Antibody Fv variants against a small, acid-soluble spore protein of the alpha/beta type

Target: MTSRKSSAEANEKQPAAYTAAELMAHAERLFGVREEVVRGALGPETAERYTVEEAANRITQFMKAKVK

Starting Fv: VH: QVQLVQSGAEVKKPGSSVKVSCKASGGTFSMMLISWVRQAPGQGLEYLGWIPVIMGIAKYNEKFKGRVTITADKSTSTAYMELSSLRSEDTAVYYCARSEGLGDLVYADMGYWGQGTMVTVSS VL: DVVMTQSPLSLPVTLGQPASISCRSSQSVNPFSPDPDLYWFQQRPGQSPRRLIYKISNRDSGVPDRFSGSGSGTDFTLKISRVEAEDVGVYYCMQDNGTPITFGQGTKLEIK

In silico complex, binder last:
Amino acid sequence: MTSRKSSAEANEKQPAAYTAAELMAHAERLFGVREEVVRGALGPETAERYTVEEAANRITQFMKAKVK
Amino acid sequence: QVQLVQSGAEVKKPGSSVKVSCKASGGTFSMMLISWVRQAPGQGLEYLGWIPVIMGIAKYNEKFKGRVTITADKSTSTAYMELSSLRSEDTAVYYCARSEGLGDLVYADMGYWGQGTMVTVSS
Amino acid sequence: DVVMTQSPLSLPVTLGQPASISCRSSQSVNPFSPDPDLYWFQQRPGQSPRRLIYKISNRDSGVPDRFSGSGSGTDFTLKISRVEAEDVGVYYCMQDNGTPITFGQGTKLEIK
């Protein structure tokens, strides 16, 4: 269990948030993209955390920007 | 209460296509991962592919790539699986299944299953 | 592809006796993987599959405690401590750690 394991789900309805590394590890299952796409969208490893929905929005914007 | 309700049985001729629907209720559809699995009569389970609904980008078992199309319609909370160029060996019950654990990376797959859709391919 | 091999494929059991089903994978199913997932499903006659066990040993809600899962690496086991009539059906293991997802062949449990 990582130190960021959220206990928030145990006592409220707010979605858990995850680091870029955690989201990259689940990139295909969560988003249907390769992990390097998630890395590009969220940037270098930081302490910043994202919900799955926030990450999906960032990935969508990243993919739109690359197509131009 | 989570439910997955699939479209009714179909009888198809070889060479045609079939599109099976899977309507989800209970939970947030856009946060679901929908998987498709089939079972030929008297046989085991065979994975076809999945779609993480949030991005709508499906992944397929390579055995079926080129013949299977998996999609999701967020406005109707419905996932679809279309299988083309049908052969008699495609006769099977087709199931949709979804993951749970939304908002928790420690999630588990295929916890909720549809009732199955029998697709019979015969001349 | 990760090949999942179950044994036995047919398992006749006397009511009240234990049952044990083996599932072996052609590649390691790593429990610390981000997608660390060896599952057990039960399919009763005429029904959709039902998940029993996720992540090797975690019982689903509503699954009796007579069911247990164990194992690591390539060798996994589902045990039923005392078989009941309602346990009749086919049991499948599934790995969700490699692409594509693959199932074992199934083990048909019957009361003799």

The site centred on a helical stretch of the target carrying His26, Arg29, Leu30 and Phe31. Target Arg29 lay against heavy Leu33, Trp50, Pro52 and Tyr107 and formed salt bridges with light Asp37 and Asp96. CDR-H2 covered a mostly hydrophobic patch around target Phe31, Val52, Ala56 and Ile59, while CDR-H3 reached target Tyr18 in a loop.

All structures and binding effects here were computed, and none was measured. Antibody residues are labelled heavy or light and numbered sequentially along each chain. Each mutant was built on the current lead and compared with it.

1. Heavy Tyr107Gln/light Pro34Asn replaced a CDR-H3 tyrosine that lay against target Arg29 and hydrogen-bonded to it, and a CDR-L1 proline touching target His26. It would seem that the pair left predicted affinity about where it was, so the starting Fv remained the lead. Heavy Gln107 bonded to target Arg29 through its backbone, light Asn34 found no lasting partner, and backbone bonds from heavy Asp104 and light Asp96 disappeared. The contacts did not explain why these losses cost so little.

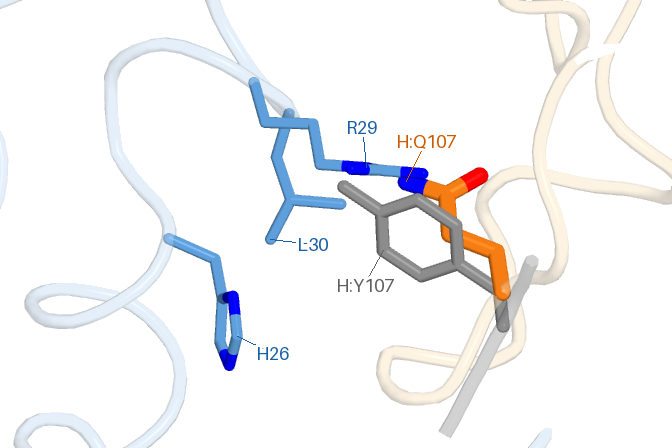
Heavy Tyr107Gln, with the old side chain gray, the new one orange, and target His26, Arg29 and Leu30 blue. Dashes in these pictures mark polar contacts in a single prediction; only those that persist from model to model count as bonds in the text.

2. Heavy Met55Val/Gly103Leu changed a CDR-H2 methionine resting on target Phe31, Ala56 and Ile59, and a CDR-H3 glycine whose backbone bonded to target Tyr18. Modelled binding suffered, and the pair was dropped. Heavy Leu103 kept the backbone bond, but heavy Val55 no longer reached target Ile59, and heavy Leu33 and Pro52 came away from target Arg29. Valine may have been too short for the patch, although losing a flexible glycine could also have mattered.

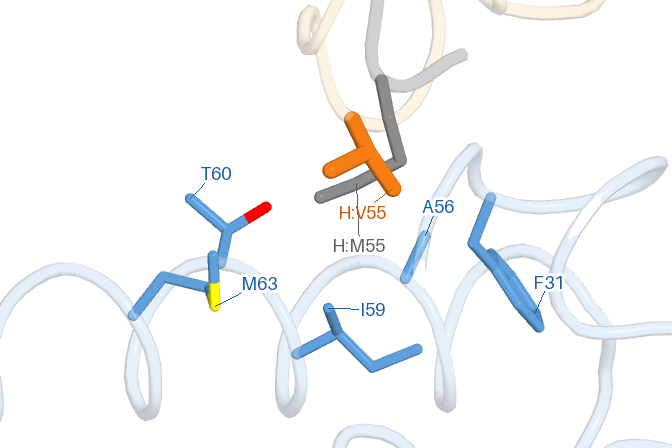
Heavy Met55Val beside target Phe31, Ala56 and Ile59.

3. Heavy Met31Leu/light Pro100Leu altered a CDR-H1 contact with target Val52 and a CDR-L3 residue with no stable target contact. Against the target, this made for a better predicted binder, which became the current lead. Heavy Leu31 still met target Val52, and light Leu100 remained without a partner. Nearby, heavy Lys59 traded its hydrogen bond to the target Gly32 backbone for a salt bridge with target Glu28. That pairing may have helped, but neither mutation could be credited alone.

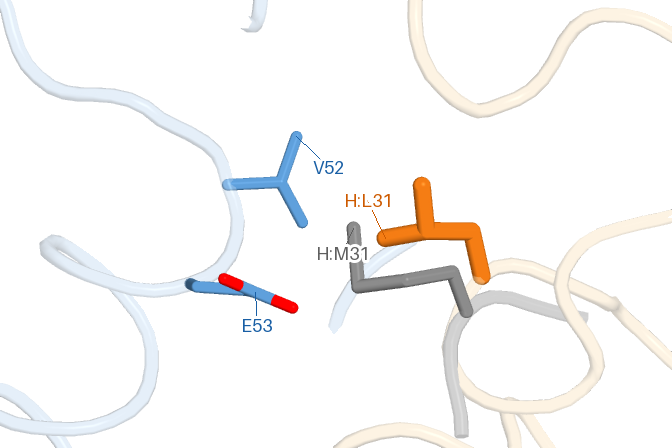
Heavy Met31Leu beside target Val52 and Glu53.

4. Heavy Pro52Glu put an acid in place of the CDR-H2 proline nestled against target Arg29, Leu30 and Phe31. With it in place, the modelled binder appeared to underperform the current lead by a wide margin, and it was discarded. No reliable binding arrangement emerged, so there were no new contacts to interpret. Burying a charge in this snug, largely nonpolar spot was plausibly costly.

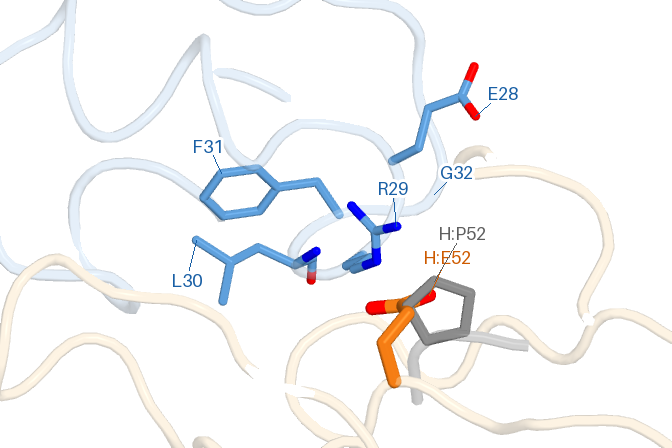
Heavy Pro52Glu with target residues Glu28 through Gly32.

5. Heavy Val106Tyr/light Thr99Glu changed a CDR-H3 valine with no persistent target contact and a CDR-L3 threonine that grazed target Glu28. These mutations seemed to leave computed affinity roughly unchanged and were not kept. Heavy Tyr106 only brushed target Tyr18, Glu22 and His26, while light Glu99 stayed at the fringe of target Glu28. Both were probably too peripheral for added bulk or charge to count.

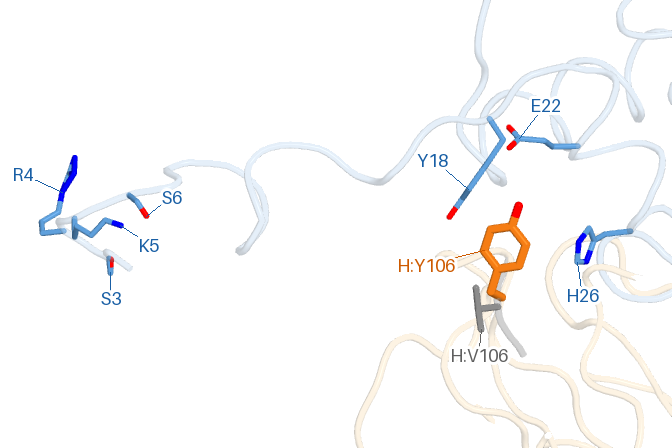
Heavy Val106Tyr near target Tyr18, Glu22, His26 and Ser3 through Ser6.

6. Heavy Asp104Val/Val106Gln replaced a CDR-H3 aspartate whose backbone bonded to target Tyr18, along with the same unengaged valine. Here predicted binding suffered, and the current lead stood. Neither new residue held on to the target, and heavy Trp50 lost contact with target Arg29. Mutant 1 had lost the same backbone bond without evident cost, so a broader change in loop shape seemed a likelier cause than that bond alone.

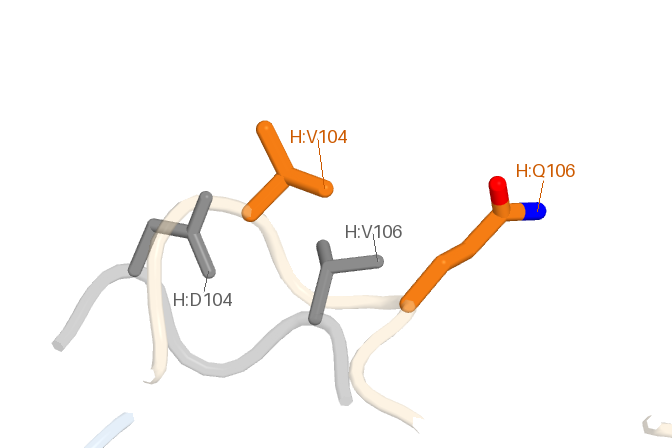
Heavy Asp104Val/Val106Gln, with the old binder overlaid on the new pose and no target residue near enough to draw.

7. Heavy Gly101Ile/light Gly98Ala gave side chains to a CDR-H3 glycine lacking any regular target contact and a CDR-L3 glycine skimming target Glu28 and Arg29. The pair made for a better binder in the prediction and was carried forward. The antibody settled differently on the target and heavy Leu102 left target Leu30, yet neither new residue gained a contact. Replacing glycines may have stiffened the loops, but the contacts themselves offered no explanation.

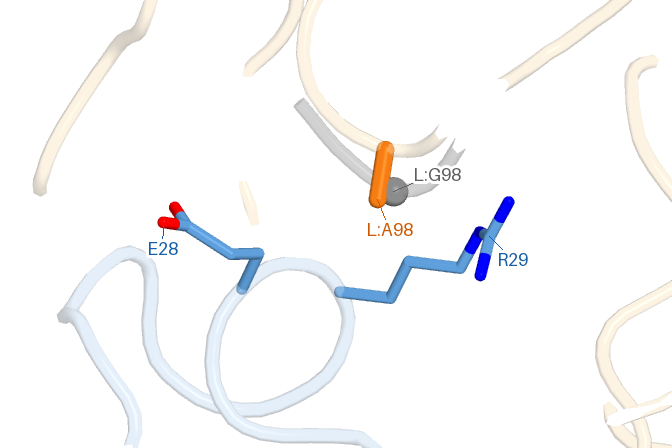
Light Gly98Ala near target Glu28 and Arg29.

8. Heavy Asp109Ala removed a CDR-H3 carboxylate that made only glancing contact with target Arg29. With alanine in place, the antibody was predicted to outbind the current lead, and it took over that role. Heavy Ala109 had no lasting target contact, but heavy Ile101 now pressed against target Arg29 and Leu30. Removing an acid that formed no salt bridge to the target may have eased desolvation and let the isoleucine settle in.

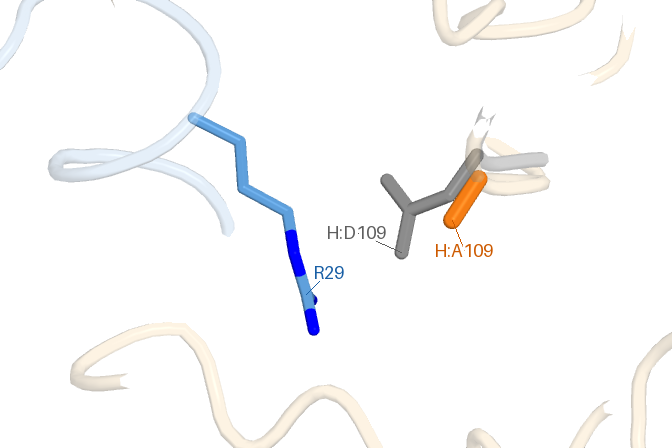
Heavy Asp109Ala near target Arg29.

9. Heavy Pro52Arg introduced a long, positive side chain where the proline now touched target Arg29, Phe31 and Gly32. It would seem that this left predicted affinity far lower, and it was rejected. The arginine hydrogen-bonded to the backbone of target Arg29 and Leu30 and lay against target Leu30 and Phe31. However, heavy Leu33 and Trp50 lost target Arg29, and heavy Ile57 lost target Gly32. The extra bulk probably disrupted more packing than the new bonds could repay.

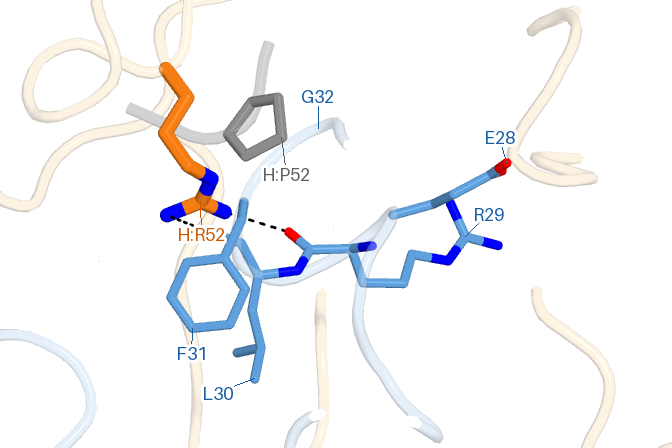
Heavy Pro52Arg with target residues Glu28 through Gly32.

10. Heavy Pro52Leu/Tyr107Phe changed that same proline and the tyrosine flanking target Arg29. Computed binding suffered badly, and neither mutation was retained. Heavy Phe107 still met target Arg29 and heavy Leu52 touched target Leu30 and Phe31, but the antibody moved, separating heavy Leu33, Trp50 and Ile101 from the arginine. The resemblance to mutant 9 suggested crowding at heavy position 52, though the two mutations were not separated.

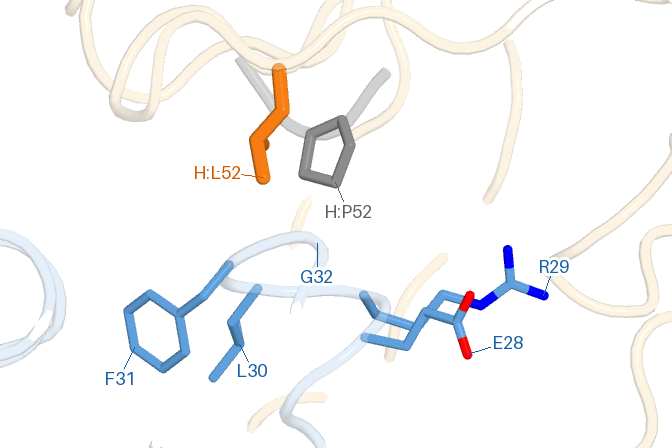
Heavy Pro52Leu with target residues Glu28 through Gly32.

11. Heavy Leu31Lys/Pro52Leu replaced the leucine on target Val52 and the proline against target Arg29, Phe31 and Gly32. This made for a far worse predicted binder and was set aside. In the rearranged complex, heavy Lys31 merely grazed target Pro15, and heavy Leu52 held only target Phe31. Heavy Leu33, Trp50 and Ile101 again lost target Arg29, pointing toward the shared proline mutation without clearing the lysine.

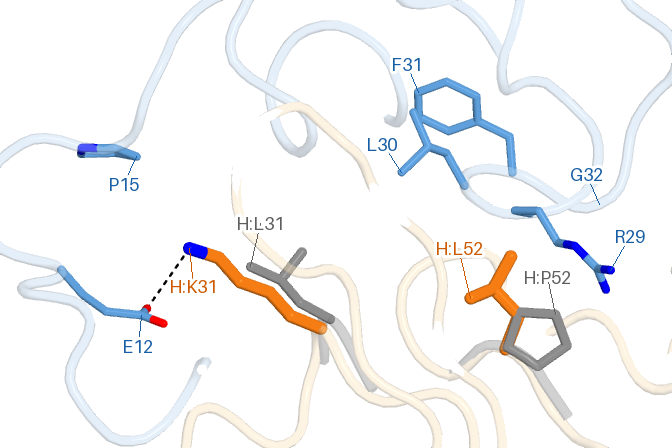
Heavy Leu31Lys/Pro52Leu, with the old binder overlaid on the new pose, near target Pro15 and Arg29 through Gly32.

12. Heavy Lys59Arg exchanged the CDR-H2 lysine salt-bridged to target Glu28 for another basic residue. With it in place, the modelled binder appeared to roughly match the current lead, which kept its lysine. The salt bridge survived, although heavy Ile101 slipped off target Arg29. Either positive side chain apparently suited this acidic partner.

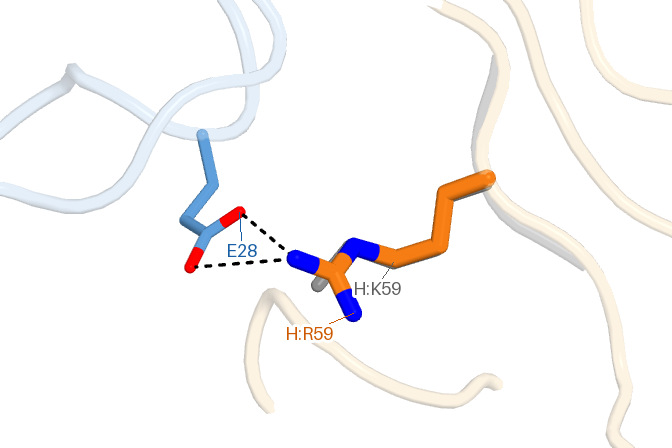
Heavy Lys59Arg beside target Glu28.

13. Heavy Leu33Pro/Ile54Leu altered a CDR-H1 leucine against target Arg29 and a CDR-H2 isoleucine spanning target Phe31, Val52, Glu53 and Ala56. The pair left predicted affinity much lower and was dropped. The antibody repositioned, with heavy Pro33 moving to target Leu30, heavy Leu54 losing target Phe31, and heavy Leu31 losing target Val52. Proline may have distorted CDR-H1, or leucine's different branching may have fitted the patch poorly.

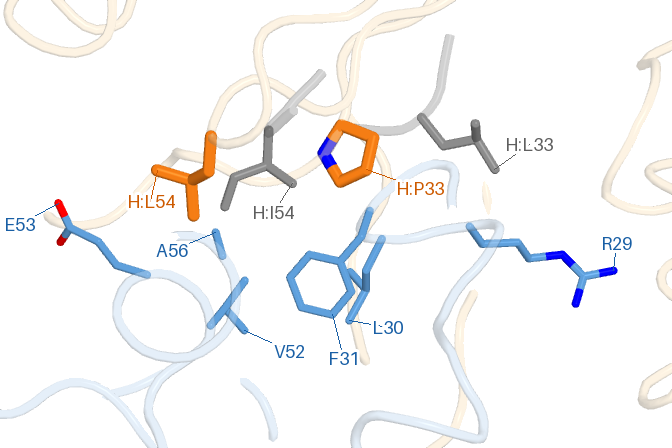
Heavy Leu33Pro/Ile54Leu with target Arg29, Leu30, Phe31, Val52, Glu53 and Ala56.

14. Heavy Lys59Tyr/Gly103Ile replaced the lysine paired with target Glu28 and the glycine bonded to target Tyr18. On this combination, predicted binding suffered, so it was not kept. Heavy Ile103 preserved its bond and added both packing and a backbone-to-backbone hydrogen bond with target Lys5, while heavy Tyr59 found no stable partner. The lost salt bridge was a plausible cause, but mutant 2 had also fared worse with a bulky residue at heavy position 103.

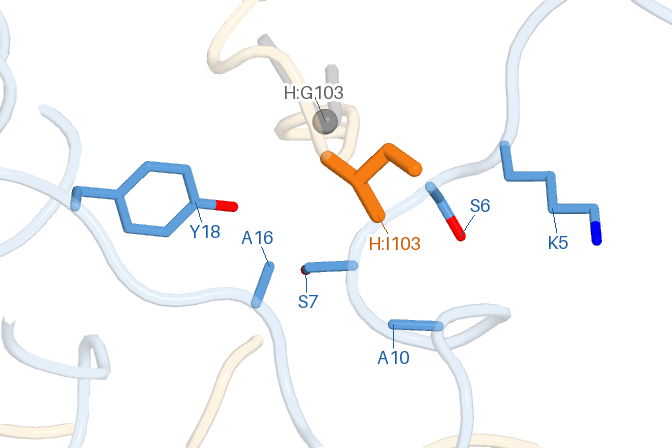
Heavy Gly103Ile near target Lys5, Ala16 and Tyr18.

15. Heavy Ile57Leu swapped the CDR-H2 isoleucine lying over target Gly32 for its isomer. Against the target, it made for an essentially unchanged binder by prediction, and the current lead stayed. Leucine covered the same glycine, suggesting that this contact was fairly indifferent to branching.

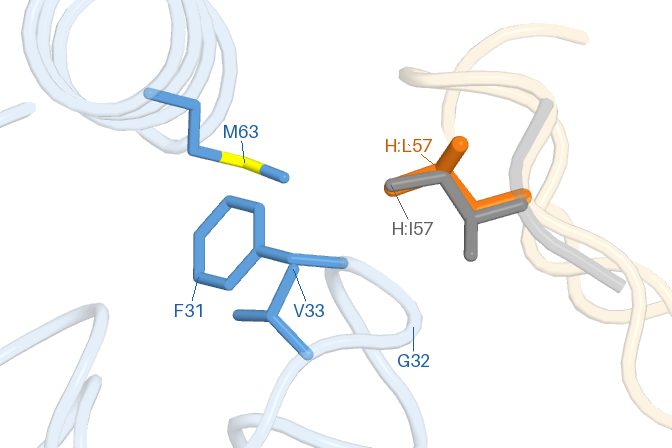
Heavy Ile57Leu beside target Phe31, Gly32, Val33 and Met63.

The best design overall was mutant 8, carrying heavy Met31Leu/Gly101Ile/Asp109Ala and light Gly98Ala/Pro100Leu. It was predicted to bind far better than the starting Fv, with moderate confidence in the modelled interface.

Final Fv: VH: QVQLVQSGAEVKKPGSSVKVSCKASGGTFSLMLISWVRQAPGQGLEYLGWIPVIMGIAKYNEKFKGRVTITADKSTSTAYMELSSLRSEDTAVYYCARSEILGDLVYAAMGYWGQGTMVTVSS VL: DVVMTQSPLSLPVTLGQPASISCRSSQSVNPFSPDPDLYWFQQRPGQSPRRLIYKISNRDSGVPDRFSGSGSGTDFTLKISRVEAEDVGVYYCMQDNATLITFGQGTKLEIK

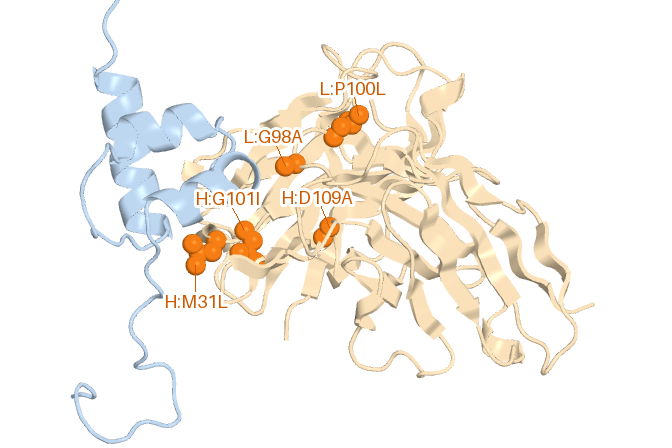
The final complex, with the target pale blue, the binder pale orange and side chains differing from the start as orange spheres.

For this target, the predictions favored enclosing its Arg29 with nonpolar and aromatic side chains from heavy Leu33, Trp50, Pro52, Ile101 and Tyr107, with light Asp37 and Asp96 meeting the charge. The clearest preference was for compact proline at heavy position 52, since every mutant carrying glutamate, arginine or leucine there fared far worse. They also favored hydrophobic heavy Leu31, Ile54 and Met55 over the target's Phe31, Val52, Ala56 and Ile59, lysine or arginine at heavy 59 opposite target Glu28, and alanine over aspartate at heavy 109. Heavy Gly103 and Leu105 held the edge of the site at target Tyr18, while heavy 57 accepted either isoleucine or leucine.

The predictions disfavored combinations that shortened heavy 55, enlarged heavy 103 or put proline at heavy 33, although none of those changes was tested alone. The recurring warning sign was heavy Leu33 or Trp50 pulling away from target Arg29, even when new contacts appeared elsewhere.